The surface this antibody Fv covers on its target, a bacterial endonuclease, combines strands and loops with a neighbouring helical stretch. Leucines and tyrosines lie among polar side chains, including several lysines and arginines.

Target sequence: MNWQVYIILCSDNSLYTGISTDPERRMAQHLAGTGAKYFRGRTPLRLVYLESGHDRGSAGRREAQIKRLPLTAKRQLIAAAKFPAPQF

Starting antibody: VH: QVQLVQSGAEVKKPGASVKVSCKGSGYTFTHVQIHWVRQAPGQRLEWIGEISTNPIHTRYNQKFKGRVTLTVDISASTAYMELSSLRSEDTAVYYCARQDIILGEEEIWGQGTLVTVSS VL: DVVMTQSPLSLPVTPGEPASISCRSSQSLLNRQGDTNLNWYLQKPGQSPQLLIYGVSDRASGVPDRFSGSGSGTDFTLKISRVEAEDVGVYYCMQRSHGPPTFGQGTKVEIK

Backbone model:
């Protein structure tokens, strides 16, 4: 249960969904150019979502679910995790 | 309320530099992305570059490579765009725009800064 | 760079009637994460641009529901279900999916 689902905000304002046992180290790999191909031509800026309590299989299934969400739903997921109460 | 207030109009000679400021009020710059866009008279909008905070990261339109520098003073909630080696075709209104990275649905634009390059 | 082409470039309208603006990109705007980063902006006379639609179809904060966006791949549409006098100005599409962000030529919407 040490796998996490994560979302990275990218320099082109896109969102990248992945899974890892260590999202911060994985983000460093992406930044260094030794990670996912998606980061050729865009820079990972910040982790904006973490979801712990997974094994590899459940993390993979959750990753797929999140990738199928429309962009609005992904942003709502991020906002709910960071701002569970209204901000205004 | 959130606002971006830009520095005033500038008149420059070819070869000079200009530095336009973009100050936020009602907002901190700790988790933002500031975009710079220009619009020459009668022309479409043109993206110049962007600067993100936490971490500090810049991205430039290749058209301006080597002539543009974007910086931010987080404590002053102020972003800066410096454009060097000015040419007459750089005459334009220069805008800054702030995007809330977390919410994604809000984008605030400054009022624009006219930069005129003439001899 | 991705070229964005708008149609029409000039759109005279009668208040209360619908309006439709087309935007076409020189390559697909669908990225490998399954997202399409296509925005619409309105620049009212004498004002800065304002975000209307992001991510093809999502309305920005405070934007009335008479504005809607749709499309995929290379073809995108902004619709105004009932044009109001305050809707006049120049509308731009903009992509952020590939390379530097690029804008369309603009569509000037004005009252007949």

Everything said here about structures and binding comes from computed predictions, not from measurements. Residues are numbered sequentially along each chain, not by an antibody scheme. Each variant is compared with the working design, the best so far, which is initially the starting antibody.

What does heavy-chain L103→E do in CDR-H3?

Result: It is predicted to weaken binding. The leucine only grazes target R75 and A79, and the glutamate variant cannot be placed reliably. A nearby arginine is evidently not reason enough to add an acid.

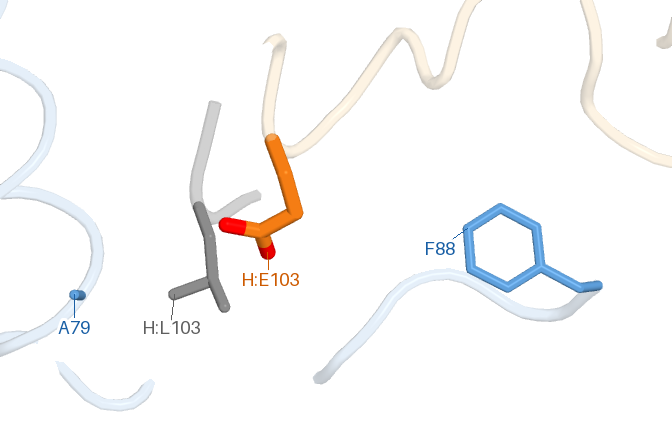
Heavy-chain L103→E, with the old side chain in gray, the new one in orange and target A79 and F88 in blue. Only one of the repeated predictions is pictured each time, with dashes for its possible hydrogen bonds; only those that persist from model to model count as bonds in the text.

How does light-chain Q33→W fare in CDR-L1?

Result: Weaker binding is predicted. The glutamine lies against target Y16 and Y38, hydrogen-bonds to the backbone of target T17, and uses its own backbone to bond with target K74. Tryptophan gives no dependable model, and may be too bulky for this niche.

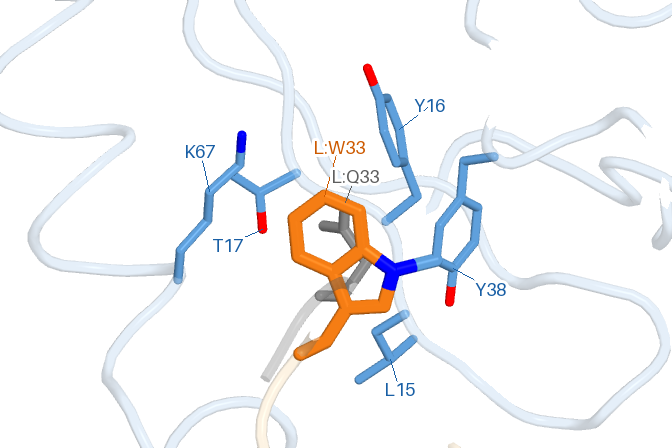
Light-chain Q33→W beside target Y16, T17 and Y38.

What about light-chain Q33→M?

Result: This too is predicted to weaken binding, and the pose is uncertain. Methionine is close to glutamine in size but lacks its amide, which suggests that the hydrogen bond to target T17 matters as well as fit.

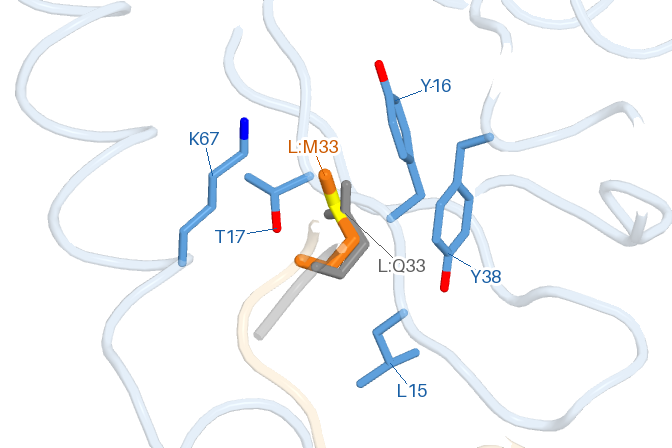
Light-chain Q33→M with target Y16, T17 and Y38.

What follows from light-chain N31→D, in the same loop?

Result: Binding is expected to weaken. The asparagine rests against target Y38 and hydrogen-bonds to it. Aspartate keeps the shape but trades a hydrogen-bond donor for a negative charge, a possible cause that no reliable structure is available to confirm.

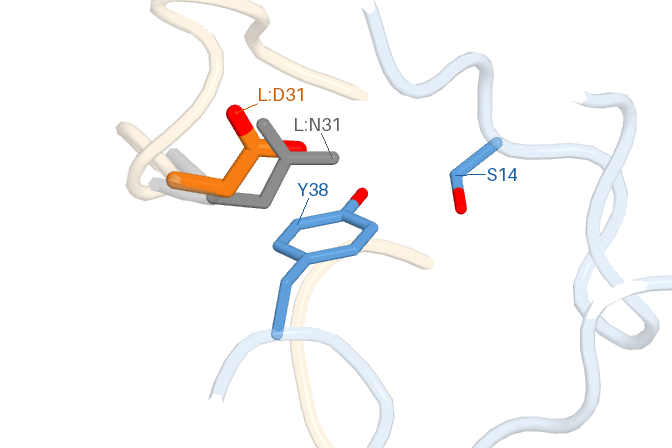
Light-chain N31→D near target S14 and Y38.

How does CDR-H2 respond to heavy-chain H57→S?

Result: The mutation is predicted to weaken binding. Histidine hydrogen-bonds to target T43 and presses against both T43 and L45. Serine is probably too short to do the same, though its placement is unresolved.

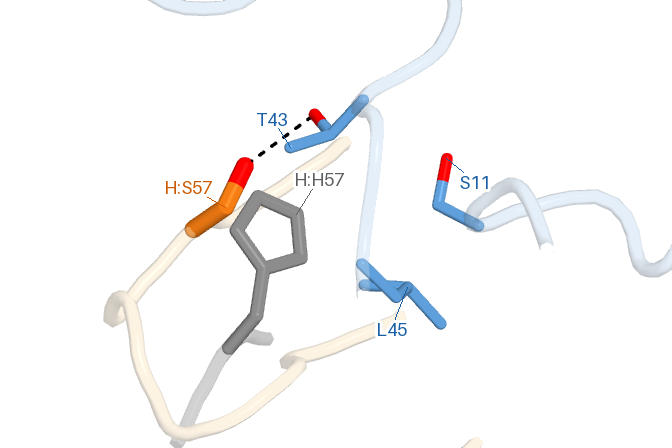
Heavy-chain H57→S with target S11, T43 and L45.

What happens with heavy-chain Q33→F/I101→A, in CDR-H1 and CDR-H3?

Result: The pair is predicted to strengthen binding and enters the working design. Glutamine's hydrogen bond to the backbone of target S11 gives way to a phenyl ring nestled against target L9, S11, N13 and L45. At heavy-chain position 101, packing against target L9 is replaced by a bond from the alanine's backbone to target R75. Elsewhere, light-chain N31 loses its hydrogen bond to target Y38. A broad ring plausibly suits the leucine-lined patch, but this comparison cannot divide the credit between the mutations.

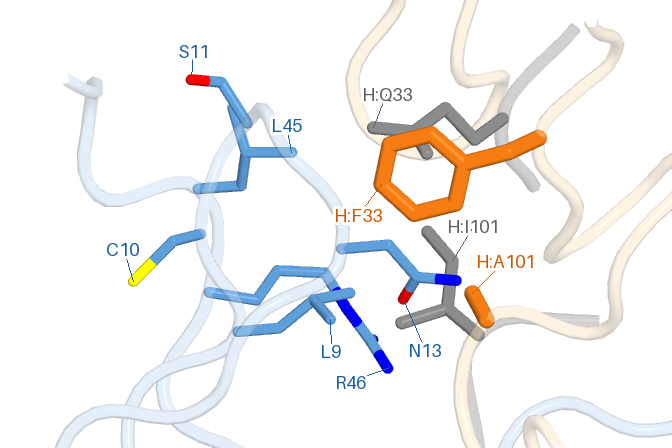
Heavy-chain Q33→F/I101→A among target L9, S11, N13 and L45.

What comes of heavy-chain S52→D/light-chain R32→K?

Result: Predicted binding weakens sharply. Both original residues make only light contact, the serine with target L45 and the arginine with target K37 and Y38. A charge beside leucine could be costly, but the variant has no trustworthy pose and neither mutation is isolated.

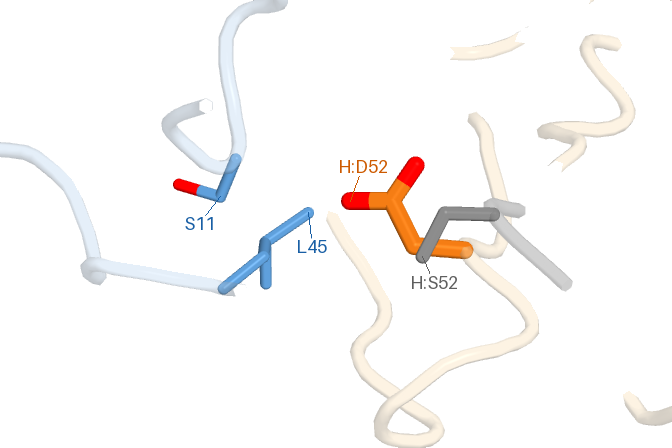
Heavy-chain S52→D near target S11 and L45.

How does heavy-chain I102→W/light-chain D35→S compare?

Result: It is predicted to weaken binding greatly. The isoleucine's backbone hydrogen-bonds to target R75, while the aspartate sits against target L71 and forms a salt bridge with K74. With the new arrangement uncertain, added bulk, lost charge pairing or both could be responsible.

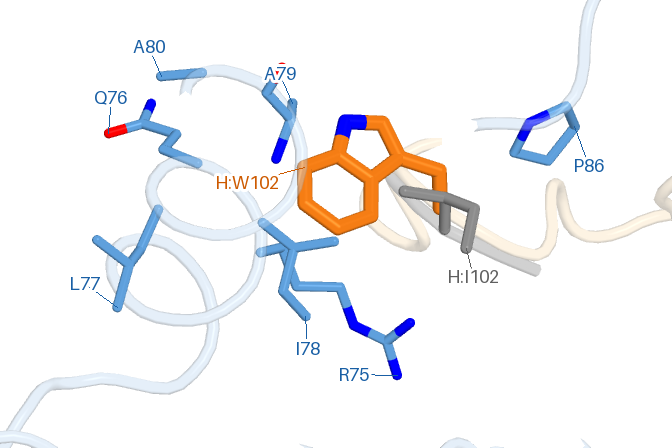
Heavy-chain I102→W laid onto the earlier design's pose, near target R75, I78 and A79.

And light-chain Q33→V/D35→S?

Result: Much weaker binding is again predicted, with no settled pose. Valine's side chain cannot hydrogen-bond to target T17, and serine cannot form a salt bridge with target K74. The serine is shared with the previous variant, which makes it a suspect without proving it the cause.

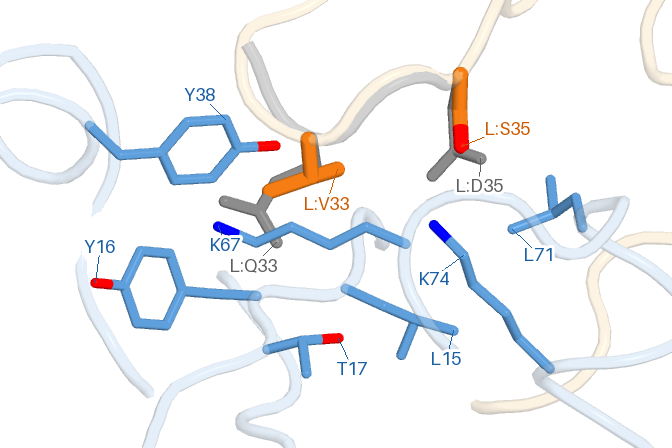
Light-chain Q33→V/D35→S laid onto the earlier design's pose, with target Y16, T17, Y38, L71 and K74.

What is the effect of heavy-chain F33→L?

Result: Leucine is predicted to weaken binding. It merely brushes target S11 and N13 and gives up the ring's contacts with target L9 and L45. Heavy-chain L103 gains packing against target R75, but heavy-chain A101 loses its backbone bond there. Hydrophobicity alone seems insufficient without the ring's reach.

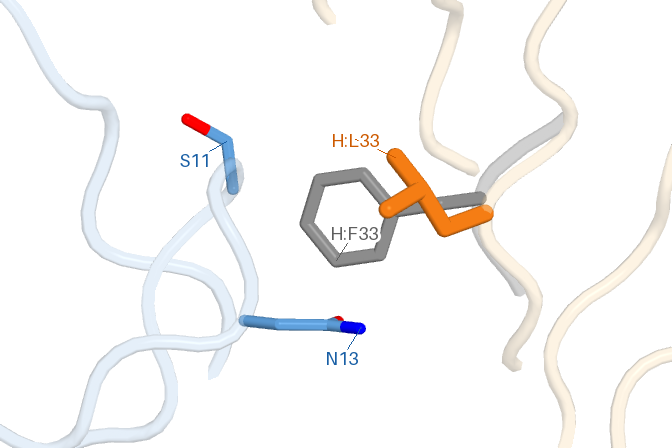
Heavy-chain F33→L by target S11 and N13, with the old binder laid onto the new pose.

What does light-chain D58→L do in CDR-L2?

Result: Modelled binding weakens. The aspartate lies against target T72, whereas leucine meets target L71 and the pose shifts. New contacts appear, including hydrogen bonds from heavy-chain E50 to target T43 and from light-chain N31 to target Y38. However, heavy-chain F33 leaves target L9 and N13, and heavy-chain N54 loses its backbone bond to target R46. These distant losses may outweigh the gains.

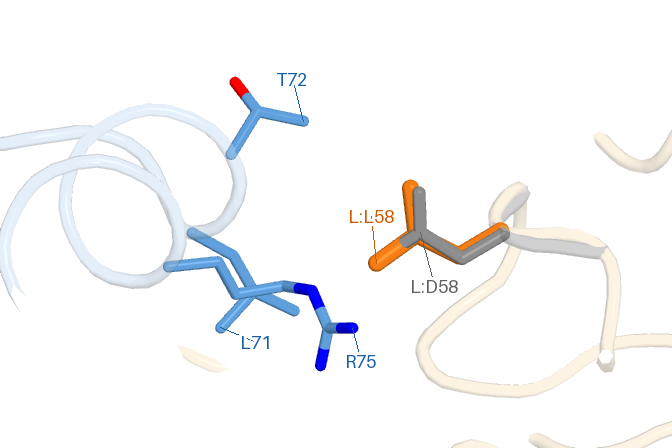
Light-chain D58→L by target L71, T72 and R75, with the old binder laid onto the new pose.

How does light-chain R32→S fare?

Result: It is predicted to strengthen binding and is carried forward. Arginine skims target K37 and Y38, and serine just as lightly skims target Y38 and K67, so the contacts do not explain the gain. Removing a positive charge near lysines may ease repulsion.

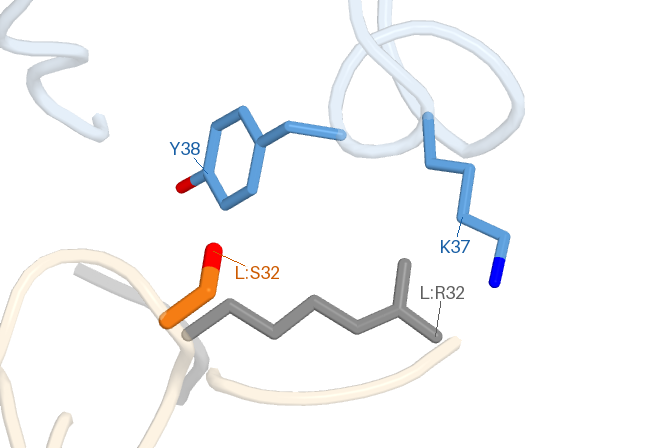
Light-chain R32→S beside target K37 and Y38.

What happens with light-chain Q33→E?

Result: Binding is predicted to weaken markedly, and no reliable pose emerges. Glutamate has nearly glutamine's shape, but its side chain cannot donate a hydrogen bond to the backbone of target T17, and it would bring a charge against target Y16 and Y38. Together with the other replacements here, this points to a need for the neutral amide.

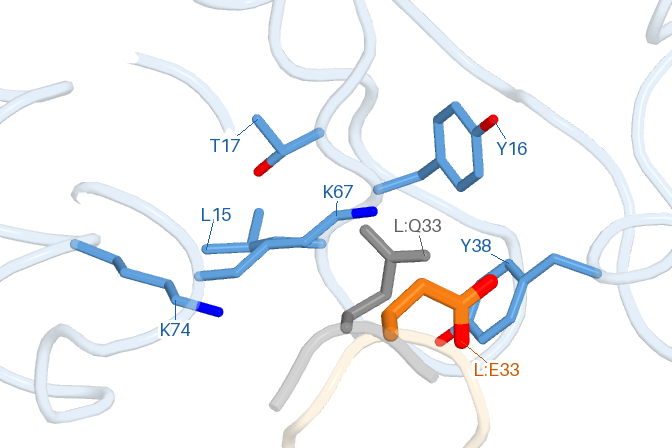
Light-chain Q33→E laid onto the earlier design's pose, among target Y16, T17, Y38 and K74.

What about heavy-chain L103→D?

Result: This mutation is predicted to weaken binding considerably. Leucine's glancing contacts with target R75 and A79 become a glancing contact with R75 alone, without a salt bridge. So small a change does not account for the loss. Since glutamate also fares poorly, negative charge may be unfavorable at this point in the loop.

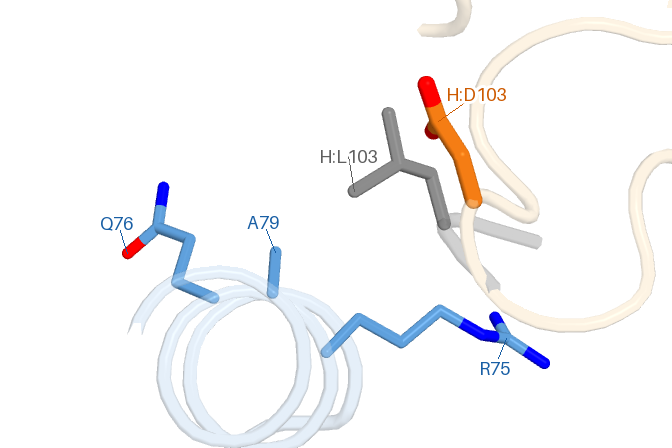
Heavy-chain L103→D near target R75, Q76 and A79.

How does CDR-L1 respond to light-chain G34→Y?

Result: The prediction is weaker binding. Tyrosine leans on target K67, which glycine hardly reaches, and heavy-chain R59 gains contact with target S11. The added contacts leave the loss unexplained, though the loop may rely on glycine's backbone freedom.

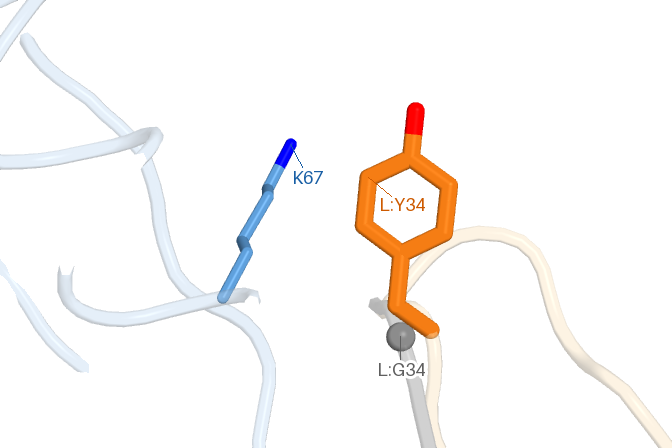
Light-chain G34→Y next to target K67.

What comes of heavy-chain E50→R/Q99→Y?

Result: Together they are predicted to weaken binding. Arginine hydrogen-bonds to the backbone of target S11, where glutamate only brushes S11 and D12, but tyrosine loses glutamine's hydrogen bond to target N13. Heavy-chain R59 also trades packing against target D12 for a bond to the backbone of target G41. The lost N13 bond may matter, although the two mutations cannot be judged separately.

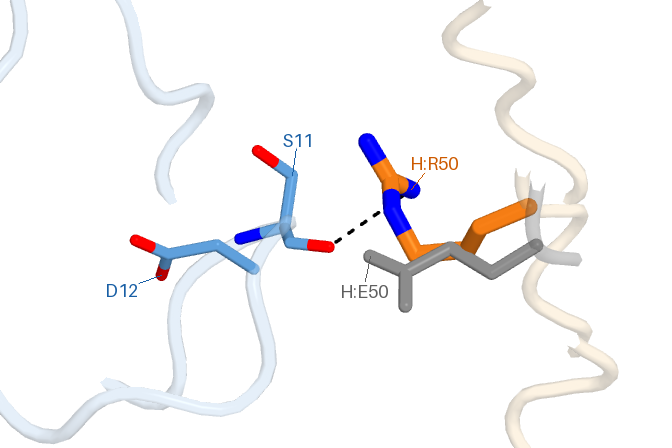
Heavy-chain E50→R with target S11 and D12.

What is the effect of light-chain N31→W?

Result: Predicted binding weakens substantially. Tryptophan keeps the contact with target Y38 and extends to target R42, while heavy-chain R59 gains contact with target S11. But light-chain Q33, now against target K67, loses its packing with target Y38 and its backbone bond to target K74. The large ring appears to unsettle an important neighbour.

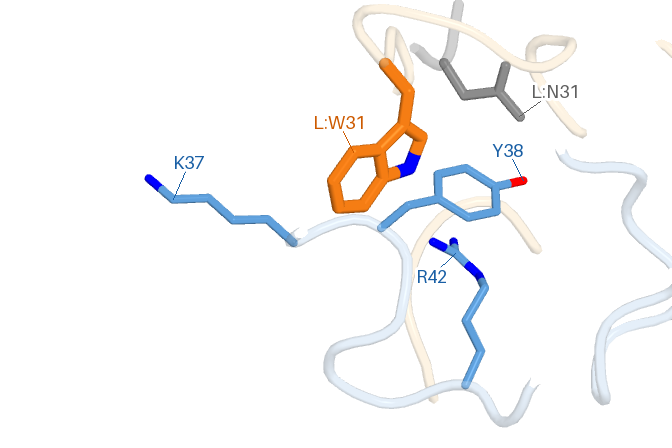
Light-chain N31→W among target K37, Y38 and R42.

What does heavy-chain H31→D do in CDR-H1?

Result: It is predicted to strengthen binding and joins the working design. Histidine scarcely meets target R46, whereas aspartate forms salt bridges with both target R46 and K82, the likely source of the gain. In addition, heavy-chain L103 settles against target R75, and light-chain Y54 gains packing with target L71 and a hydrogen bond to target R75.

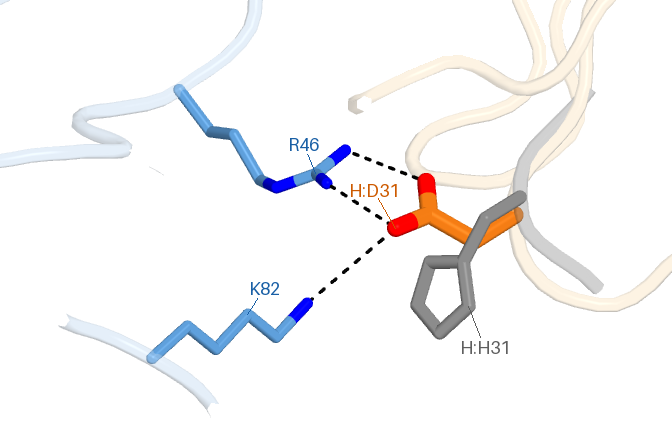
Heavy-chain H31→D with target R46 and K82.

The best design overall carries heavy-chain H31→D/Q33→F/I101→A and light-chain R32→S. It is predicted to bind far more strongly than the start, and its interface is modelled with confidence.

Final antibody: VH: QVQLVQSGAEVKKPGASVKVSCKGSGYTFTDVFIHWVRQAPGQRLEWIGEISTNPIHTRYNQKFKGRVTLTVDISASTAYMELSSLRSEDTAVYYCARQDAILGEEEIWGQGTLVTVSS VL: DVVMTQSPLSLPVTPGEPASISCRSSQSLLNSQGDTNLNWYLQKPGQSPQLLIYGVSDRASGVPDRFSGSGSGTDFTLKISRVEAEDVGVYYCMQRSHGPPTFGQGTKVEIK

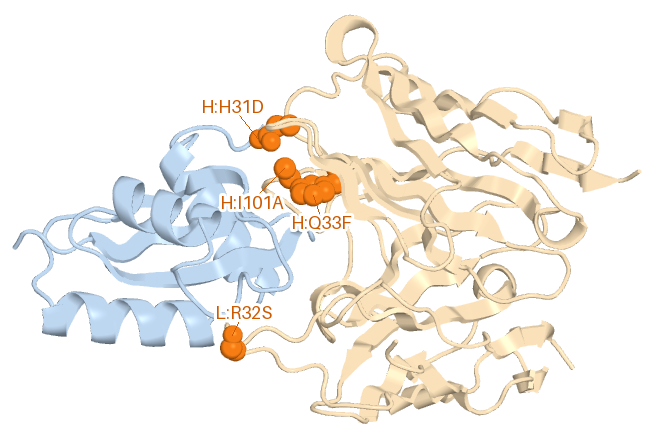
The whole final complex, with the target in pale blue, the binder in pale orange and the side chains that differ from the start as orange spheres.

On the heavy chain, the predictions favor an acid at position 31 to pair with target R46 and K82, and an aromatic ring at 33 over target L9 and L45, accompanied by alanine at 101. They also favor keeping histidine at 57 against target T43 and L45. Heavy-chain Q99 bonds to target N13, and the CDR-H3 backbone to target R75, though the separate value of these bonds is less certain.

On the light chain, they favor neutral amides at 31 and especially 33, around target Y16, T17 and Y38, with a small serine at 32 and glycine at 34. Aspartate is preferred at 58, beside target T72, and probably at 35, opposite target K74.

The predictions argue against acids at heavy-chain 103 or light-chain 31 and 33, smaller side chains at heavy-chain 33 and 57, and large rings at light-chain 31, 33 and 34. On this basic surface, added negative charge appears to help where it can form salt bridges, and extra packing is a poor trade when it disturbs contacts already in place.